# Nanobody variants against a Sulfolobales Clan AA aspartic protease

Target, the Clan AA aspartic protease from Sulfolobales: MNSLECFNINEKPMLHVKVTDLKNSVEIDALVDTGFSGWLLLNYEIYKKLNSLELPITRKYRGIIGNVEVYVARANIIIGNLNVDAFIESSPYVEMNLIGREILKRLNICFYRMNKICIM

Starting nanobody (numbered sequentially, not by an antibody scheme): EVQLVESGGGLVQPGGSLTLSCAASGSTSSIRSMAWYRQAPGKKRELVAGINSRGNTEYMDSVKGRFTISRDNAKNSVYLQMNSLRAEDTAVYYCAAHLGRYDDPPVVYWGQGTLVTVSS

This is the structural model for those sequences.
Amino acid sequence: MNSLECFNINEKPMLHVKVTDLKNSVEIDALVDTGFSGWLLLNYEIYKKLNSLELPITRKYRGIIGNVEVYVARANIIIGNLNVDAFIESSPYVEMNLIGREILKRLNICFYRMNKICIM
Amino acid sequence: EVQLVESGGGLVQPGGSLTLSCAASGSTSSIRSMAWYRQAPGKKRELVAGINSRGNTEYMDSVKGRFTISRDNAKNSVYLQMNSLRAEDTAVYYCAAHLGRYDDPPVVYWGQGTLVTVSS
């Protein structure tokens, strides 16, 4: 049964995310960011706890002031009913958690006048 | 600062084998991972295989079971054993070293490339 889960937006559209690697599990709030083309960008200190499956690659993203290059690791991500094997991404200067379009493609998300965000 | 020297490319018949070698020199203690990429004419450079300091490996799907990446830490070298070669494997193969030990941002160094031609 598909259920609609709704949350009030105080300042920013945040979703609760559970991230699990081989050894550790962390629950965080992450900003829905349609401008980020990647997977889950994590605060670097959190990323370091969860990067047991780090890949021998980096990814590069364009930002306003130039390119940002990040480390990439495999991890399991749970958001509401979504449970997917995905990627976490970070570099030393990353201080926030962002949900990018690769994850957002797998969710149905509605905004109600930026007062409420609902996922299914 | 890292310098990478590839060797082992050449002409081989379909079904044949080659071993590519990449030796790293310079500030090699900062190497987080090493990888082989390839670029065929008219195509984008793509990851073939990589290995990090924790022993995690990654292979593109079309080479799994045919190619094996390995490393020799004492020589700061990585090897790509390429078996059951196909015409589609024809490309210039590039060695890459991803630096970023501790809390450093990612930096990538590239070799000059070595040509592999698979042809009858």

All structures and binding outcomes reported here were predicted by computation, and none was measured.

## CDR1 and CDR2 contacts

Lysine in place of the binder's Arg32, in CDR1, weakened predicted affinity. Arg32 had formed a salt bridge with target Glu54 and had both hydrogen-bonded to and rested against target Tyr71. The variant could not be placed reliably on the target. Lysine kept the charge, so arginine's flat, branched guanidinium group probably mattered as well.

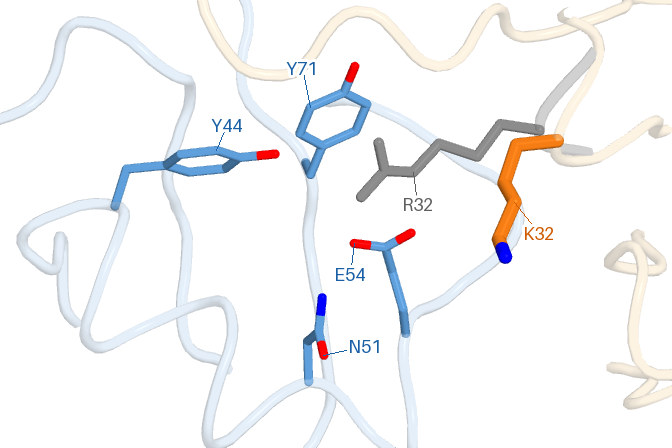
Lysine (orange) in place of Arg32 (gray), overlaid on the parent's pose, with target Tyr44, Asn51, Glu54 and Tyr71 in blue. Throughout, dashed lines are the polar contacts of just the one model drawn; the text counts only contacts that most of the models share.

Glutamine in place of Glu58, in CDR2, made the binder less sticky toward the target in the prediction. The glutamate had lain against target Pro56 and paired with target Arg74. No dependable pose emerged, but glutamine is similar in size and neutral, which pointed to the lost salt bridge as the cause.

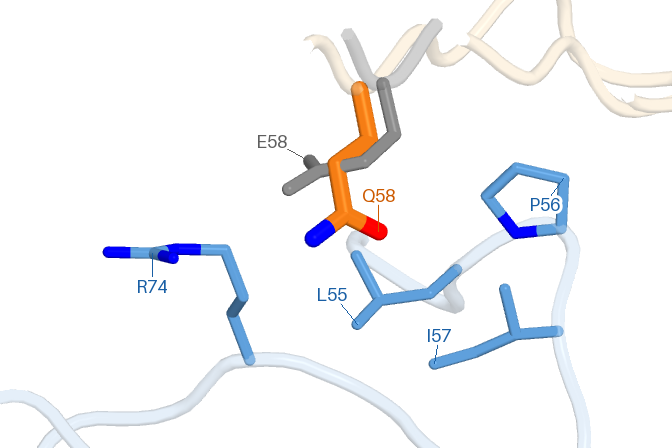
Glutamine in place of Glu58, with target Pro56 and Arg74.

With tryptophan in place of the binder's Ser33, in CDR1, the complex was predicted to be less stable. The small serine had sat against target Pro56. The variant's placement was uncertain, though an indole ring may simply have been too large for that space.

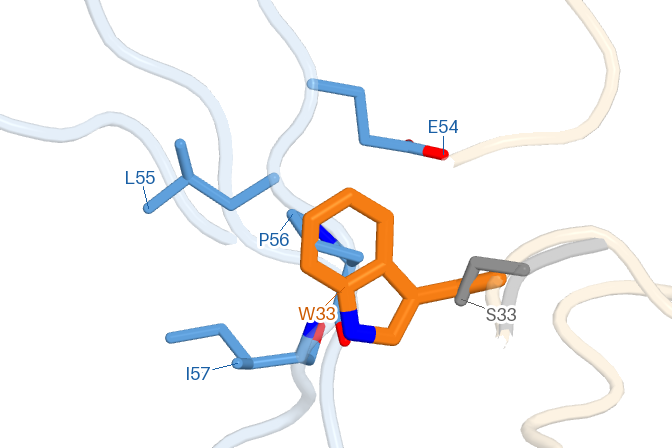
Tryptophan in place of Ser33, overlaid on the parent's pose, with target Glu54 through Ile57.

## Around target Tyr71

Leucine in place of the binder's His98, in CDR3, improved predicted affinity, and this variant became the parent. Histidine had hydrogen-bonded to the backbone of target Pro56 and leaned on target Ile57. Leucine instead settled against target Thr58 and Tyr71, while binder Glu58 gained contact with target Leu55. Nonpolar packing beside the tyrosine ring appeared to be worth more than the hydrogen bond.

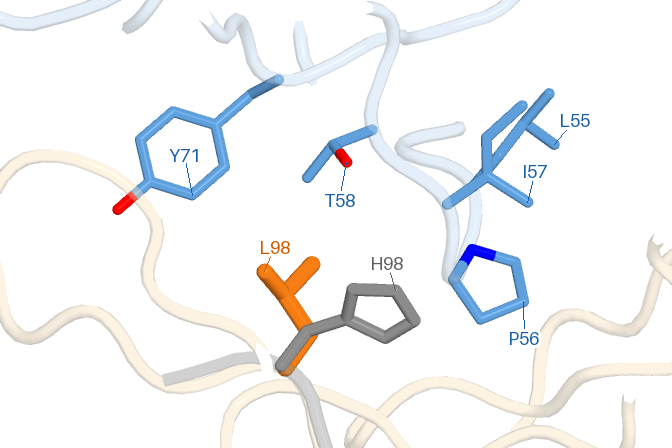
Leucine in place of His98, with target Pro56, Ile57, Thr58 and Tyr71.

Isoleucine in place of Arg32 left the modelled binder far less sticky. In this parent, the arginine still paired with target Glu54 and lay against target Tyr71. The variant had no well-defined pose. A short hydrocarbon side chain cannot form a salt bridge, and hydrophobicity was apparently no substitute.

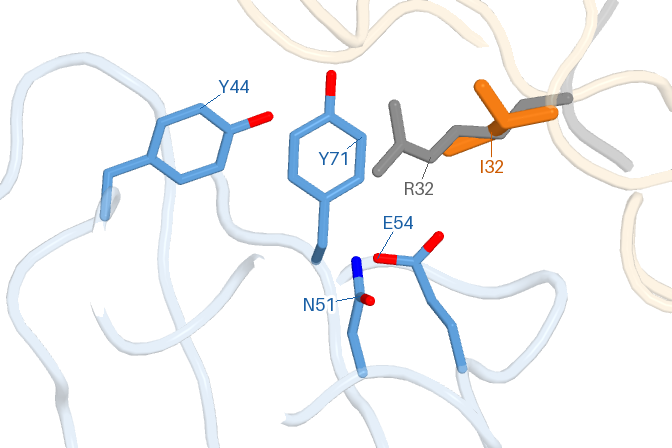
Isoleucine in place of Arg32, with target Glu54 and Tyr71.

Glutamate in place of the binder's Arg101, in CDR3, gave a less stable predicted complex. Arginine had only grazed target Tyr71, and glutamate made no consistent contact. Elsewhere, binder Asp103 gained packing against target Pro92, and binder Arg54 lost its hydrogen bond to the backbone of target Asn51. These contacts did not clearly explain the result, although a charge reversal can act at a distance.

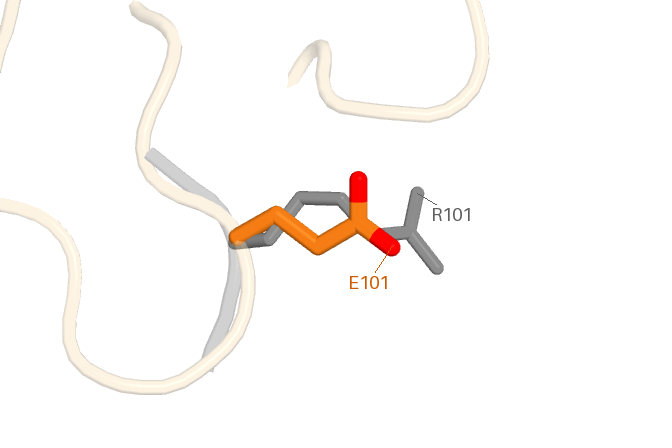
Glutamate in place of Arg101, with no target residue near enough to be drawn.

## The CDR3 loop

Tyrosine in place of the binder's Asp103 lowered computed affinity. The aspartate had formed a salt bridge with Lys48 in a target helix, while lying near the like charge of target Glu45. Tyrosine hydrogen-bonded to that lysine and packed against target Tyr44, and binder Leu98 gained contact with target Pro56. The added packing and relief of repulsion seemingly did not make up for exchanging a small, charged residue for a bulky, neutral one.

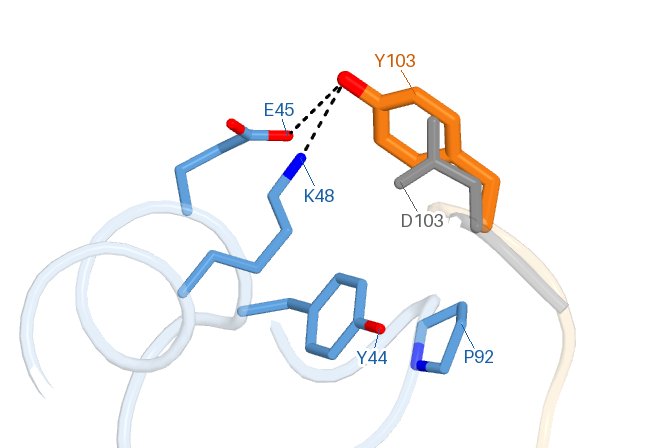
Tyrosine in place of Asp103, with target Tyr44, Glu45, Lys48 and Pro92.

With valine in place of Pro105, the binder was predicted to be about as sticky as the parent, which was retained. Proline had touched target Tyr93, and valine reached target Pro92 as well. Either small nonpolar residue seemed adequate, and the extra contact brought no clear gain.

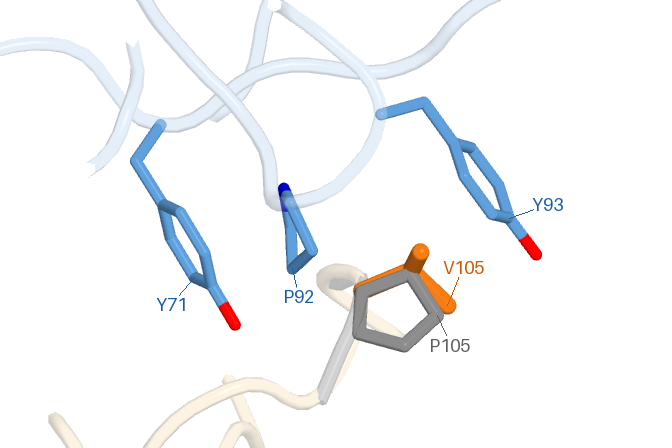
Valine in place of Pro105, with target Tyr71, Pro92 and Tyr93.

## The arginines of CDR1 and CDR2

Lysine in place of the binder's Arg32, this time in the Leu98 parent, made the modelled complex far less stable. Whereas arginine had engaged target Glu54 and Tyr71, the lysine variant again lacked a trustworthy pose. This strengthened the inference that positive charge alone was insufficient.

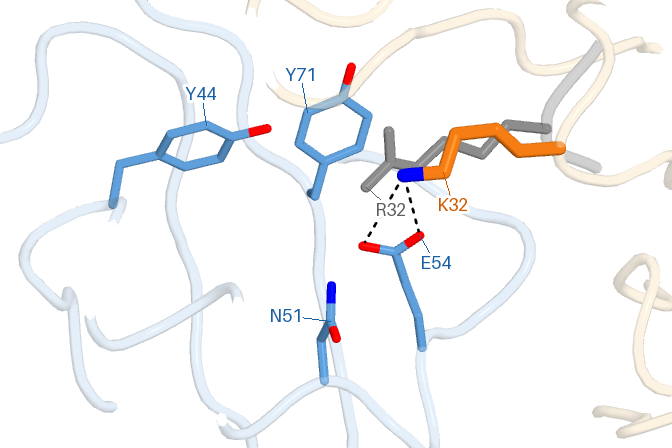
Lysine in place of Arg32, with target Tyr44, Asn51, Glu54 and Tyr71.

Lysine in place of the binder's Arg54, in CDR2, left predicted affinity about the same and was not kept. Arginine had hydrogen-bonded to the backbone of Asn51 and Ser52 in a target loop. Lysine gave up those bonds and lay near the like charge of target Lys23, so the bonds probably contributed little overall.

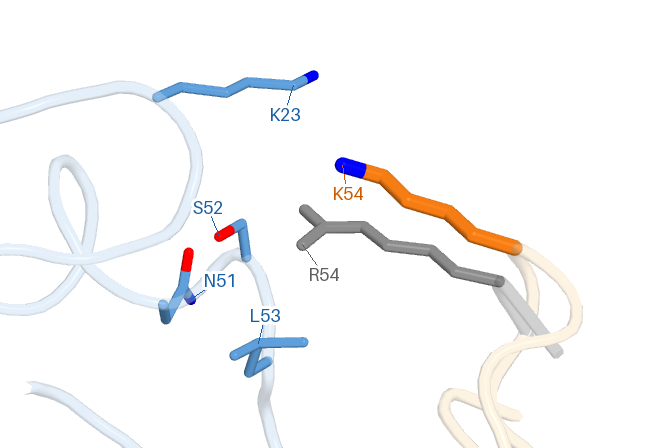
Lysine in place of Arg54, with target Lys23, Asn51 and Ser52.

Asparagine in place of Arg54 made the modelled binder neither clearly more nor less sticky, and the parent stayed. The shorter, neutral side chain lost the same backbone bonds and only brushed target Ser52. Neither length nor charge appeared necessary at this position.

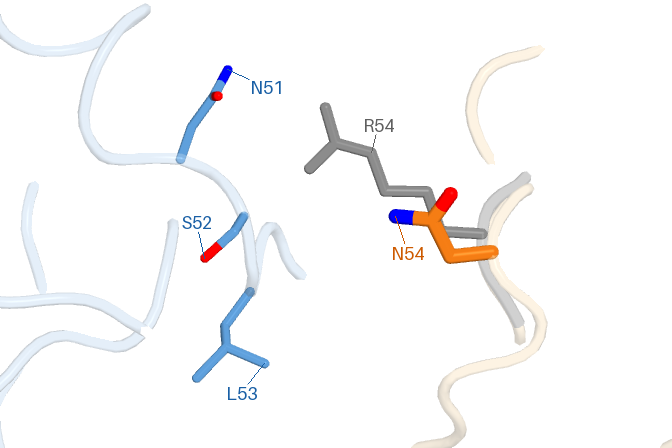
Asparagine in place of Arg54, with target Asn51, Ser52 and Leu53.

With valine in place of the binder's Arg32, the complex was expected to be far less stable. No reliable binding geometry was obtained. Like isoleucine, valine presumably lacked both the charge to pair with target Glu54 and the reach to cover target Tyr71 as arginine had.

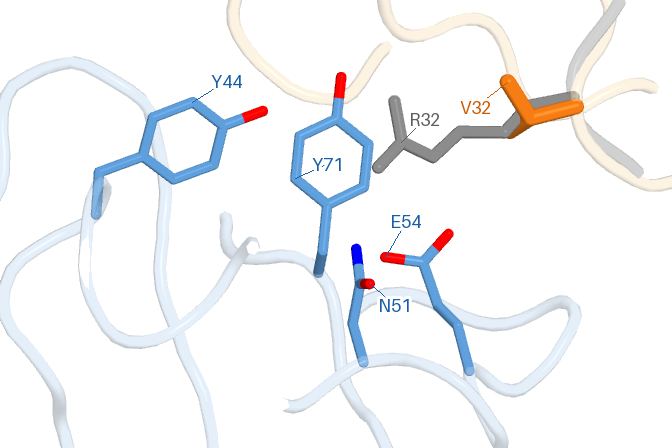
Valine in place of Arg32, overlaid on the parent's pose, with target Glu54 and Tyr71.

## CDR3 and the contact with target Pro56

Serine in place of the binder's Pro106, in CDR3, greatly weakened predicted affinity. Proline had nestled against target Thr58 and the target strand formed by Glu69, Val70 and Tyr71, and the variant could not be positioned with confidence. Serine probably removed both a nonpolar surface and the backbone restraint that shaped the loop.

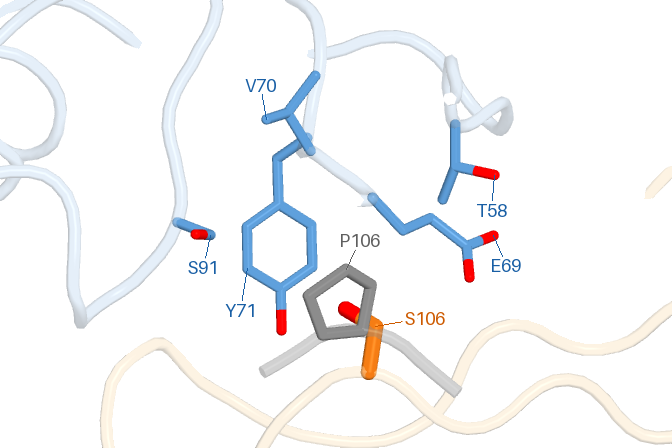
Serine in place of Pro106, overlaid on the parent's pose, with target Thr58, Glu69, Val70 and Tyr71.

Aspartate in place of Tyr102, in CDR3, made the binder stickier in the prediction and was carried forward with Leu98. The hydrogen bond from this residue's backbone to target Tyr44 persisted, but its packing against target Lys48 disappeared, as did the bond from binder Arg54 to the backbone of target Asn51. The contacts did not explain the gain. A negative charge near target Lys48 may have helped, although Asp102 formed no salt bridge.

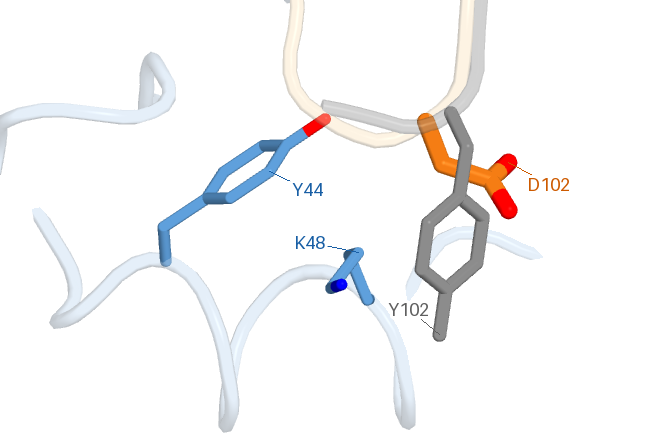
Aspartate in place of Tyr102, with target Tyr44 and Lys48.

Asparagine in place of the binder's Ser33, in CDR1, yielded a far less stable computed complex. It kept serine's contact with target Pro56 and added hydrogen bonds to target Glu54 and the backbone of target Leu55, while binder Pro105 shifted from target Pro92 to Tyr93. The new bonds may not have repaid the cost of burying a larger polar group. Together with the tryptophan variant, this suggested that space here was limited.

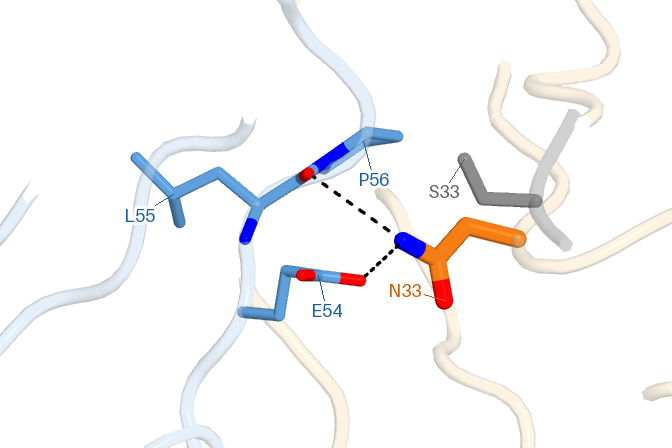
Asparagine in place of Ser33, with target Glu54, Leu55 and Pro56.

Alanine in place of the binder's Leu99, in CDR3, raised predicted affinity and was kept. Both residues made only marginal contact with target Tyr71, and the differences lay elsewhere. In the binder's framework, Tyr37 gained a hydrogen bond to the backbone of target Pro56, and Leu47 moved from target Ile57 to Pro56. Binder Asn52 gained a bond to the backbone of target Ser52. Meanwhile, binder Asp103 lost its salt bridge with target Lys48, and binder Pro105 left target Pro92. The smaller side chain may have let the nanobody seat itself better against the loop around target Pro56.

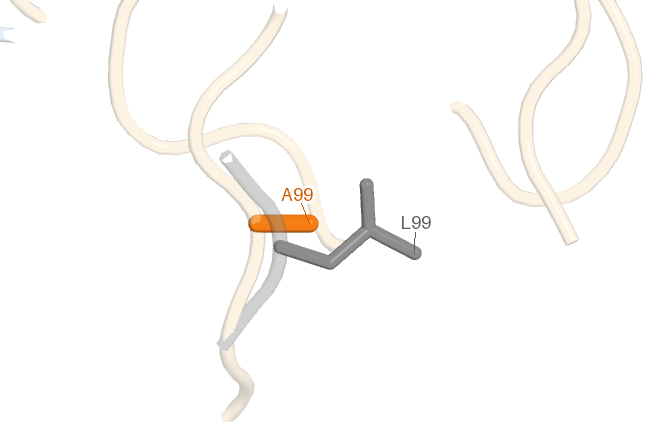
Alanine in place of Leu99, with no target residue near enough to be drawn.

## The interface as a whole

The best design carried leucine in place of His98, alanine in place of Leu99 and aspartate in place of Tyr102. It was predicted to bind far better than the starting nanobody, and its interface was modelled with confidence.

Final nanobody: EVQLVESGGGLVQPGGSLTLSCAASGSTSSIRSMAWYRQAPGKKRELVAGINSRGNTEYMDSVKGRFTISRDNAKNSVYLQMNSLRAEDTAVYYCAALAGRDDDPPVVYWGQGTLVTVSS

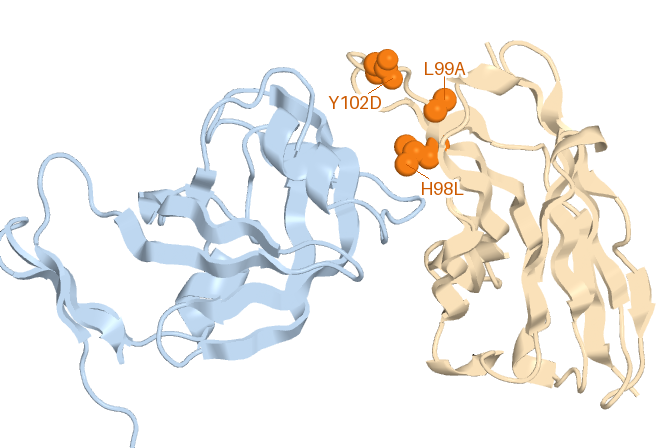
The whole final complex, with the target in pale blue, the binder in pale orange and the side chains that differ from the start as orange spheres.

The predictions favored a binder that gripped the target loop from Asn51 to Thr58 and the neighboring strand bearing Tyr71. On the binder, they called for arginine at position 32 to engage target Glu54 and Tyr71, glutamate at 58 to pair with target Arg74, and proline at 106 against the strand. They also preferred a small residue at 33, a nonpolar leucine at 98, alanine over leucine at 99 and aspartate over tyrosine at both 102 and 103. Binder positions 54 and 105 tolerated the mutations tried.

The changes to avoid, by these predictions, were replacing binder Arg32 (even with lysine), enlarging Ser33, neutralizing Glu58, reversing the charge of Arg101 and exchanging Pro106 for a flexible polar residue. Added contacts did not by themselves signal better predicted binding, which seemed to depend more on a side chain's size, shape and charge suiting its site.